Engineer: The target is a transcriptional regulatory protein from Clostridium, possibly just one domain of it: MRERIRYMRAIYSLTQKEIGNALGCAKQYITNIEKNRVNATDEKLEEILLITVKLGEAKKHGNFDEIMQELINTRKEIIEKEK

The starting antibody Fv, numbered sequentially along each chain, is: VH: EVKLEESGGGLVQPGGSMKLSCAASGFPFSGVGMDWVRQSPEKGLEWVAEIYIQNGNLAIHYAESVKGRFTVSRDDSKSSVYLQMNSLRAEDTGIYYCSGIVHLYWGQGTLVTVSA VL: QVVLTQSPGIMSASPGEKVTITCSASSSISSIYWFQQKPGTSPKLWIYSTSKLASGVPARFRGSGSGTSYSLTISRMEAEDAATYYCQQSSNGITTFGGGTKLEIK

Structure prediction before any mutation:
């Protein structure tokens, strides 16, 4: 899973910073995930893969900024509900 | 493991019709751009079409050589893409592949032979 | 639509030789992709984003280029590198492939 995340991000020409932005984490967390330097659940790895594919498809088809903002807004709603 | 599997190829006469299917598994399929690419000894690899979803709407692109004759469609609930081919010509003969994720994944192909 | 022209169409190389395959675009493009195909198998992504090696591709392969001129280089030919190589680009929703270069081992 972790190598698939790294490779798919690379194929779509996405940066670790872009993935981190969508997840609300630092780019170093994405680096550590890809290098197997931190523990993560299968659900977390699947979430990262899904975000990678969504952003990659958006970039490929010219709607990256729109999809990024949508992902950021969704994350903010979840955080506010947990407060 | 990612798997793409084409089906529906065979022998057909010029002017005939045929529908190809591509079933996908092992990656997040919904909304992902999927391509049909064909191959013949004479022309090598030739892109045929792409279908993806943008803002809830289908977006479709065709190679000029197939416009008006071929129709691509998808069913994301079945993780499947289809290619309806009408008014087939001898030059449409080849192996038809589906591919995804910027052509990272390819199926094994299905042979279409258009011959009298 | 962007036309990709590969050169040469066919070539042979002995083990250890340096191999260069070129791909020229009819107008400027941002990047190129290379695929390797052996008889009876599907194409495999070989080089992406002009210069990055796909997973499992040996380090003797190199991609380079910009604008309208791109190349794939093998620093030292090996028997397993005998295959057909295709370049590919996508722009404005339209994908095109080069005509292919058949690389044979002497």
């Amino acid at each position: 899973m972790r190598e698939r995340i790294r490779y798919m991000r690379a194929i779509y020409s996405l940066t670790q910073k872009e993935i981190g932005n969508a997840l609300g984490c630092a780019k170093q967390y994405i680096t550590n995930i890809e290098k197997n330097r931190v523990n993560a659940t299968d659900e977390k790895l699947e979430e990262i893969l899904l975000i990678t594919v969504k952003l990659g498809e958006a970039k490929k088809h010219g709607n990256f900024d729109e999809i990024m903002q949508e992902l950021i807004n969704t994350r903010k709603e979840i955080i506010e509900k947990e407060k | 493991e990612v798997k793409l599997e084409e089906s529906g190829g065979g022998l057909v006469q010029p002017g005939g019709s045929m529908k190809l299917s591509c079933a996908a598994s092992g990656f997040p399929f919904s909304g992902v751009g999927m391509d049909w690419v064909r191959q013949s000894p004479e022309k090598g690899l030739e892109w045929v079409a792409e279908i993806y979803i943008q803002n809830g709407n289908l977006a479709i692109h065709y190679a000029e050589s197939v416009k008006g004759r071929f129709t691509v469609s998808r069913d994301d609930s079945k993780s499947s893409v289809y290619l309806q081919m009408n008014s087939l010509r001898a030059e449409d003969t080849g192996i038809y592949y589906c591919s995804g994720i910027v052509h990272l994944y390819w199926g094994q192909g299905t042979l279409v032979t258009v011959s009298a | 639509q962007v036309v990709l022209t590969q050169s040469p169409g066919i070539m042979s190389a002995s083990p250890g030789e340096k191999v260069t395959i070129t791909c020229s675009a009819s107008s400027s493009i941002s990047s190129i992709y290379w695929f390797q195909q052996k008889p009876g198998t599907s194409p495999k992504l070989w080089i992406y984003s002009t210069s990055k090696l796909a997973s499992g591709v040996p380090a003797r392969f190199r991609g380079s280029g910009s604008g309208t001129s791109y190349s794939l280089t093998i620093s030292r030919m090996e028997a397993e590198d005998a295959a057909t190589y295709y370049c590919q680009q996508s722009s404005n929703g339209i994908t095109t492939f080069g005509g292919g270069t058949k690389l044979e081992i002497k």

Analyst: Every structure and binding outcome here comes from computation, and none from measurement.

Engineer: The first trial is heavy-chain G33→N plus light-chain Y33→F. The glycine's backbone hydrogen-bonds to target E57, and the tyrosine grazes target I11. True or false: predicted binding changes very little from the starting design.

Analyst: False; it deteriorates sharply, and no dependable complex emerges. A side chain replacing glycine may crowd the approach to E57, though either change could be responsible.

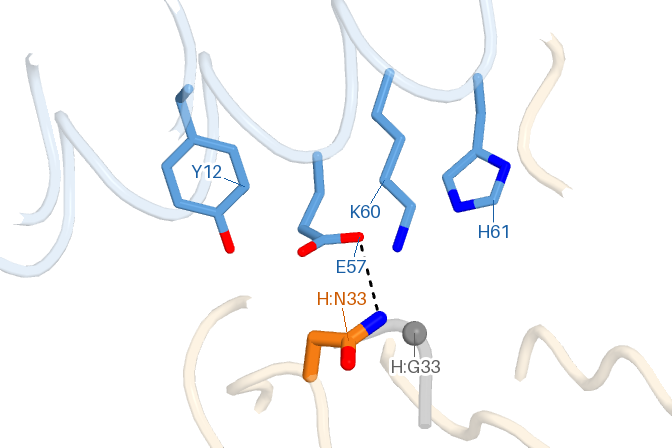
Heavy-chain G33→N near target E57, K60 and H61, with old side chains gray, new ones orange and target residues blue. Each close-up shows one of several predicted models, with close polar atoms joined by dashes; the description keeps to bonds found in a majority of the models.

Engineer: What does heavy-chain G26→W + G33→L + I101→K do to binding? The glycine backbones hydrogen-bond to target R4 and E57 respectively, and I101 packs against target M8 and Y12.

Analyst: It greatly weakens predicted binding, leaving the placement uncertain. Bulk at the backbone contacts and charge against a hydrophobic patch are both plausible causes.

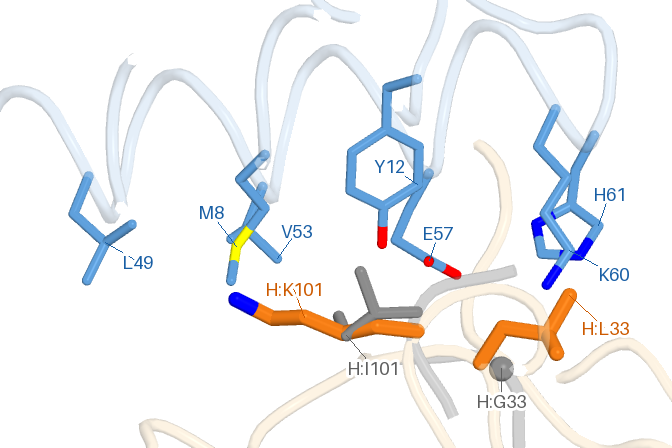
Heavy-chain I101→K + G33→L, overlaid on the earlier pose, near target M8, Y12 and E57.

Engineer: Which direction does binding move with heavy-chain Y52→L + Y105→W? Y52 rests against target H61, and Y105 against target M8.

Analyst: Steeply downward in the prediction, with no reliable docking. Leucine may miss the flat contact a ring offers histidine, or tryptophan may be too large beside M8.

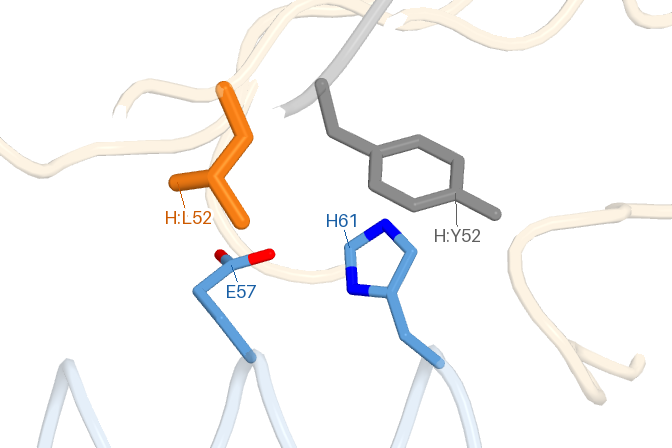
Heavy-chain Y52→L beside target E57 and H61.

Engineer: Heavy-chain V32 packs against target E57, while light-chain S55 packs against target Y7 and hydrogen-bonds to it through the backbone. What is the expected effect of heavy-chain V32→R plus light-chain S55→T?

Analyst: They are expected to diminish binding. The arginine forms no salt bridge with E57 and only brushes target V53. The threonine keeps the hydrogen bond but loses the packing. Either loss of close fit could explain it.

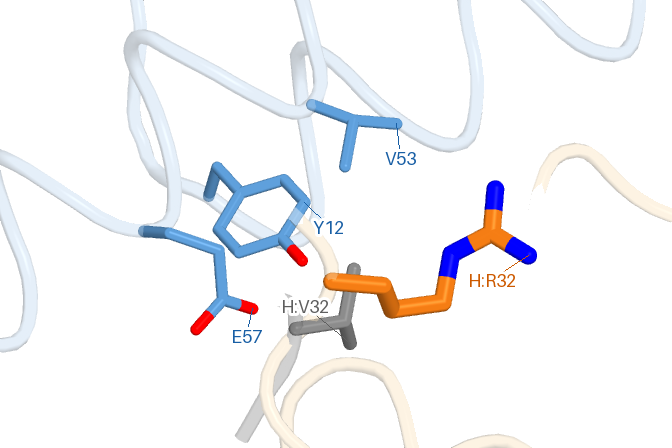
Heavy-chain V32→R near target Y12, V53 and E57.

Engineer: Does heavy-chain G33→P + N55→F + Y105→P strengthen, weaken or preserve binding, by your best estimate? G33 bonds to target E57, N55 skims target N63 and E66, and Y105 contacts target M8.

Analyst: It weakens binding greatly, by this estimate, and yields no trustworthy arrangement. Proline has no backbone NH to offer E57 and could distort either loop, but the individual effects are unresolved.

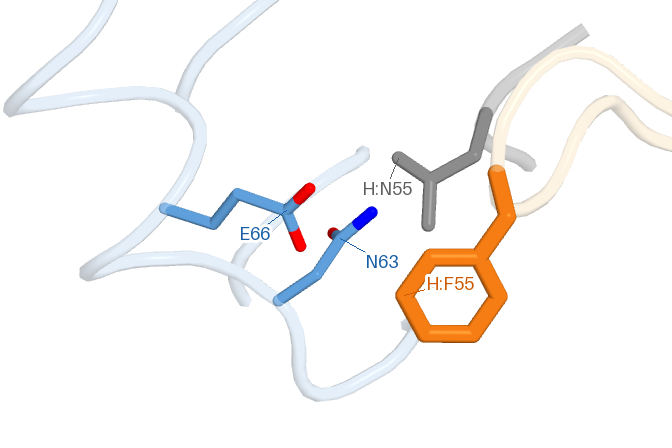
Heavy-chain N55→F, overlaid on the earlier pose, near target N63 and E66.

Engineer: Tell me plainly whether heavy-chain Q54→K + V102→T plus light-chain S55→K helps or harms. Q54 hydrogen-bonds to the backbone of target H61, V102 packs against target I11 and Y12, and S55 holds target Y7.

Analyst: It helps predicted binding, and this becomes the incumbent. Heavy-chain K54 packs against target N63, and light-chain K55 keeps both interactions with Y7. T102 only grazes target Y12 and K60, while heavy-chain L104 gains contact with I11. The added packing may outweigh what the valine supplied.

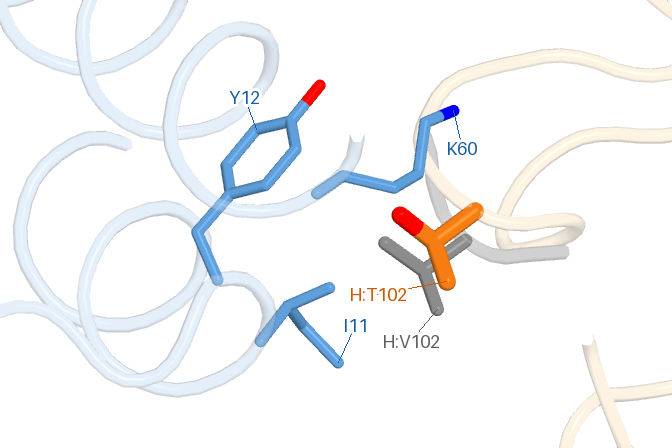
Heavy-chain V102→T near target I11, Y12 and K60.

Engineer: Light-chain A54 lightly touches target Y7, and light-chain G93 has no stable contact. True or false: against the incumbent, A54→G + G93→N changes binding very little.

Analyst: False; predicted binding improves, and both changes are kept. G54 still just brushes Y7, and N93 has no lasting contact. Light-chain Y48 regains packing against Y7, so the benefit may be indirect, though the contacts explain little.

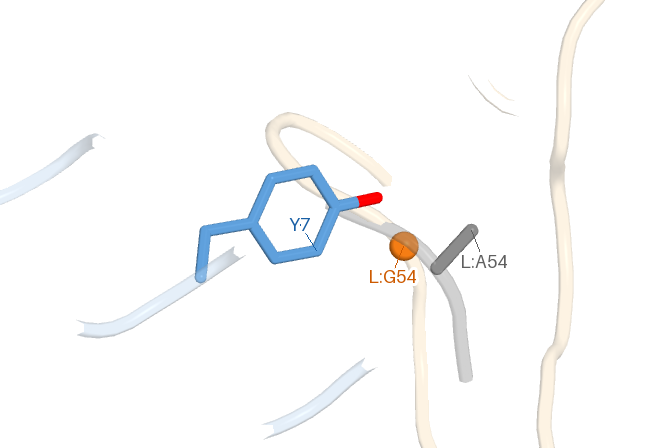
Light-chain A54→G beside target Y7.

Engineer: What does heavy-chain Y52→R + N57→K plus light-chain S51→N do? Of these, only Y52 steadily touches the target, at H61.

Analyst: It severely weakens predicted binding, with no convincing complex. Both trials replacing Y52 fare badly, which suggests its ring matters. Added positive charge near the target's K60 could also hurt.

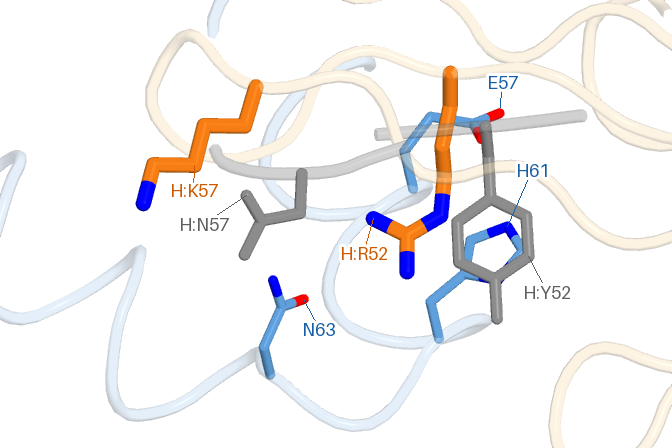
Heavy-chain Y52→R + N57→K near target E57, H61 and N63.

Engineer: Which way does binding move with heavy-chain K54→V + I101→R? K54 contacts target N63 and the backbone of H61, and I101 sits against target M8 and Y12.

Analyst: Far downward, as modelled, and the docking becomes unreliable. Valine probably lacks lysine's reach, and arginine puts charge where a hydrophobic side chain fits.

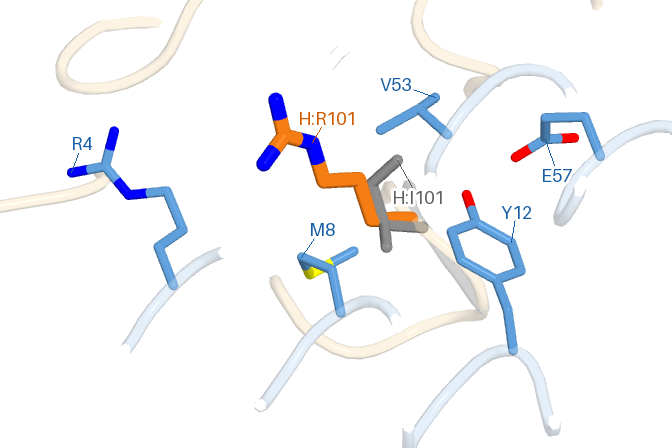
Heavy-chain I101→R among target M8, Y12, V53 and E57.

Engineer: What should I expect from heavy-chain I101→E plus light-chain I29→V + G54→A? I101 packs against target M8 and Y12, I29 has no steady contact, and G54 grazes target Y7.

Analyst: Expect greatly diminished binding, with no well-defined complex. Alanine at light-chain 54 is tolerated in earlier designs and I29→V is conservative, so suspicion falls on the glutamate. Charge of either sign seems unwelcome there.

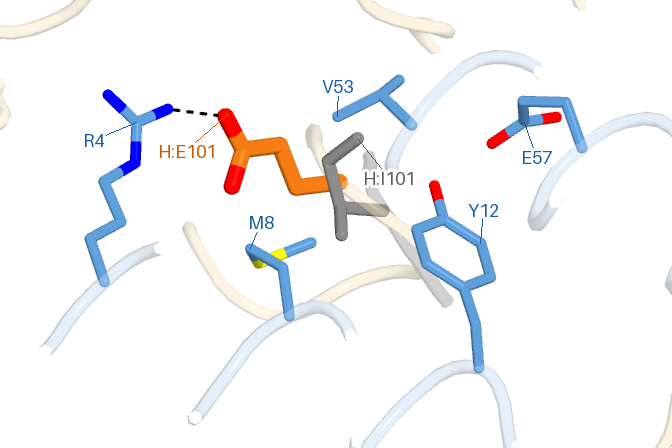
Heavy-chain I101→E among target M8, Y12, V53 and E57.

Engineer: What is your estimate for heavy-chain S30→K + M34→I plus light-chain K55→S? S30 and M34 make no consistent contact, while K55 packs against and hydrogen-bonds to target Y7.

Analyst: Binding is roughly preserved, by this estimate, and the incumbent stays. K30 and I34 have no stable contact either. Serine keeps both interactions with Y7, so lysine's length and charge appear dispensable.

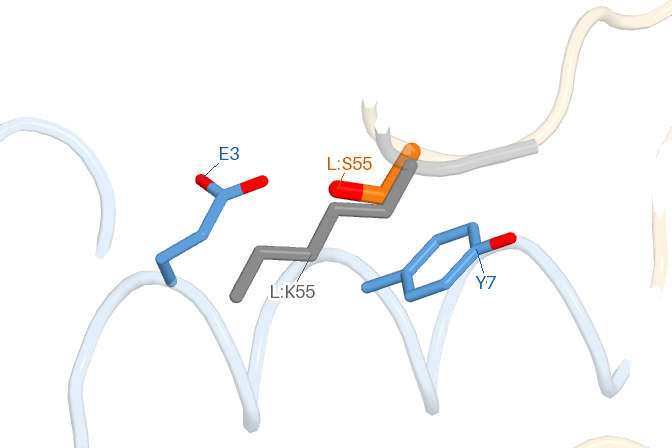
Light-chain K55→S near target E3 and Y7.

Engineer: Does heavy-chain G31→N plus light-chain Y33→F + Y48→R help or harm? G31 skims target E57, Y33 skims target I11, and the framework residue Y48 lies against target Y7, A10 and I11.

Analyst: It harms predicted binding badly, leaving no credible placement. Arginine probably covers that largely nonpolar helix face poorly, although Y33→F also appears in an earlier large loss.

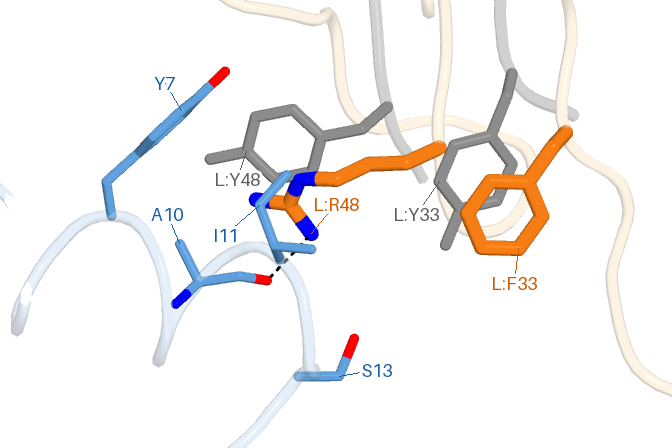
Light-chain Y48→R + Y33→F near target Y7, A10, I11 and S13.

Engineer: Heavy-chain N55 grazes target N63 and E66, heavy-chain I101 packs against target M8 and Y12, and light-chain Y33 grazes target I11. True or false: heavy-chain N55→K + I101→Q plus light-chain Y33→K changes binding very little.

Analyst: False; predicted binding deteriorates. Heavy-chain K55 gains a salt bridge with E66, and heavy-chain T102 packs against target K60. However, Q101 touches its surroundings only lightly and K33 has no steady contact. Heavy-chain P28 and Y105 also lose target L49 and M8 respectively. The salt bridge apparently cannot repay the loosened hydrophobic packing.

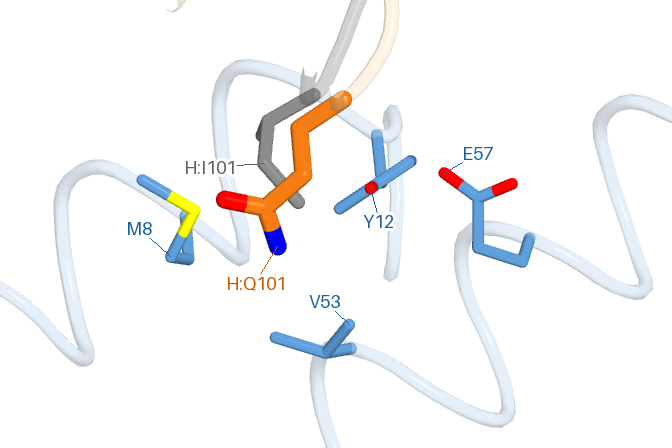
Heavy-chain I101→Q among target M8, Y12, V53 and E57.

Engineer: What does heavy-chain E50→G + L104→Y plus light-chain G54→T do? E50 forms a salt bridge with target K60 and a hydrogen bond with H61. L104 packs against target Y7, which G54 brushes.

Analyst: It weakens predicted binding drastically, and the bound arrangement is uncertain. Glycine cannot make the glutamate's side-chain bonds, and the two larger residues may crowd Y7.

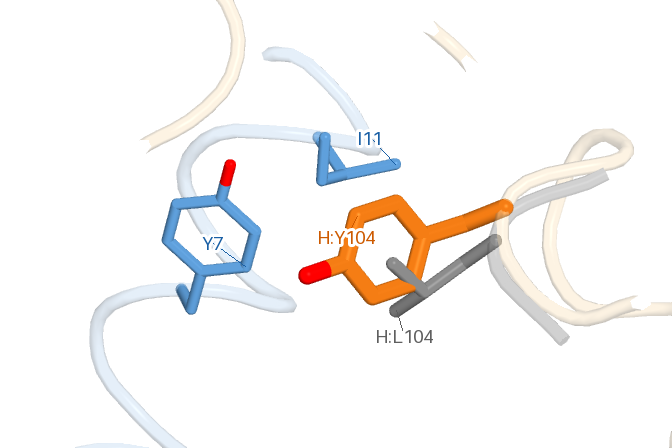
Heavy-chain L104→Y beside target Y7 and I11.

Engineer: Where does binding go with heavy-chain G33→K + L104→I plus light-chain Y33→I? G33 bonds to target E57, L104 rests on target Y7, and Y33 lightly touches target I11.

Analyst: Sharply downward in the prediction, without a dependable complex. Every replacement of G33 accompanies a large loss, suggesting little room there, even for a lysine that might pair with E57. Isoleucine's different branching could also disturb the fit at Y7.

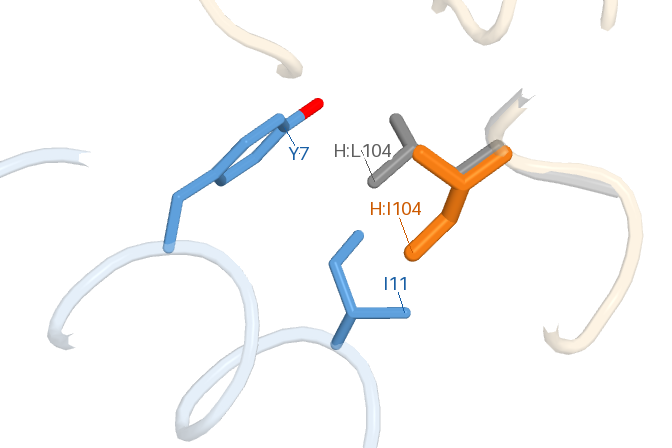
Heavy-chain L104→I, overlaid on the earlier pose, beside target Y7 and I11.

Engineer: In short, what is the expected effect of light-chain K55→S + S90→Y? K55 packs against and hydrogen-bonds to target Y7, and S90 has no regular contact.

Analyst: It is expected to enhance binding, and both changes enter the incumbent. S55 retains the Y7 interactions, and Y90 reaches target K60, where a ring can lie along the lysine's hydrocarbon stem. K55→S appears earlier in a neutral trial, so the tyrosine is the likelier source, though it is never tried alone.

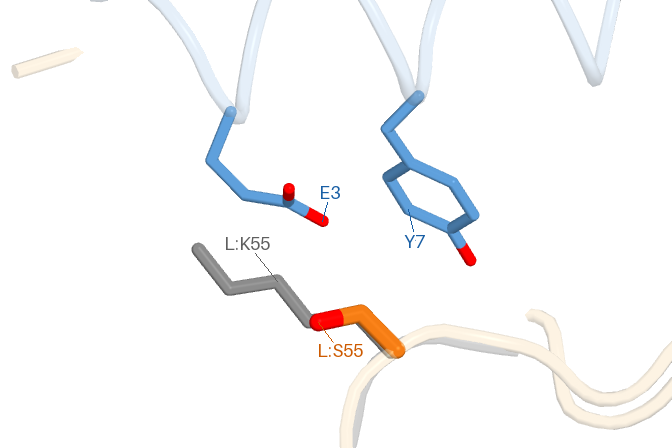
Light-chain K55→S near target E3 and Y7.

Engineer: How do you estimate heavy-chain P28→H + N55→F plus light-chain Y48→D affects binding? P28 packs against target L49, L50 and V53, N55 now hydrogen-bonds to target N63, and Y48 covers target Y7, A10 and I11.

Analyst: It weakens binding greatly, by this estimate, and the antibody shifts. H28 meets target M8 and L49, F55 meets target E66, I67 and E70, and D48 merely grazes target K60. Some other contacts form, but heavy-chain V32 loses target E57, E50 its salt bridge, and K54 its bond to target H61. Disrupting hydrophobic contacts on both chains may unseat the interface.

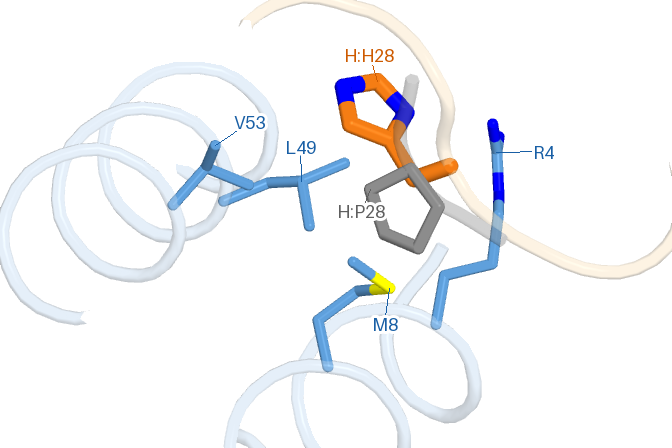
Heavy-chain P28→H near target R4, M8, L49 and V53, with the old binder overlaid on the new pose.

Engineer: Which design is best overall?

Analyst: The incumbent, with heavy-chain Q54→K + V102→T and light-chain A54→G + S90→Y + G93→N. Its predicted binding is far better than the start's, and its modelled interface is well defined.

Its sequence is: VH: EVKLEESGGGLVQPGGSMKLSCAASGFPFSGVGMDWVRQSPEKGLEWVAEIYIKNGNLAIHYAESVKGRFTVSRDDSKSSVYLQMNSLRAEDTGIYYCSGITHLYWGQGTLVTVSA VL: QVVLTQSPGIMSASPGEKVTITCSASSSISSIYWFQQKPGTSPKLWIYSTSKLGSGVPARFRGSGSGTSYSLTISRMEAEDAATYYCQQYSNNITTFGGGTKLEIK

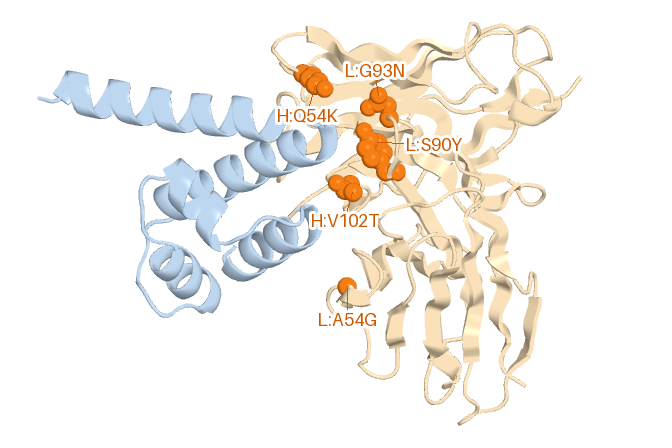
The final complex, with the target pale blue, the binder pale orange and side chains differing from the start as orange spheres.

Engineer: What does this target want from a binder?

Analyst: The predictions favor close hydrophobic packing on its helices. Heavy-chain I101 covers target M8, Y12 and V53, with heavy-chain Y105 also on M8. Heavy-chain P28 fits target L49, L50 and V53. Heavy-chain L104 and the ring of light-chain Y48 cover target Y7 and I11.

Around that, they favor specific polar partners: heavy-chain E50 for target K60 and H61, heavy-chain K54 and N55 near target N63, and backbone hydrogen bonds from heavy-chain G26, heavy-chain G33 and light-chain S55 to target R4, E57 and Y7 respectively. Rings suit heavy-chain 52, against H61, and light-chain 90, against K60.

They disfavor polar or charged residues at heavy-chain 101 and light-chain 48, any side chain at heavy-chain 33, and trading established packing for a peripheral salt bridge. Since every trial combines changes, each single-position preference remains an inference.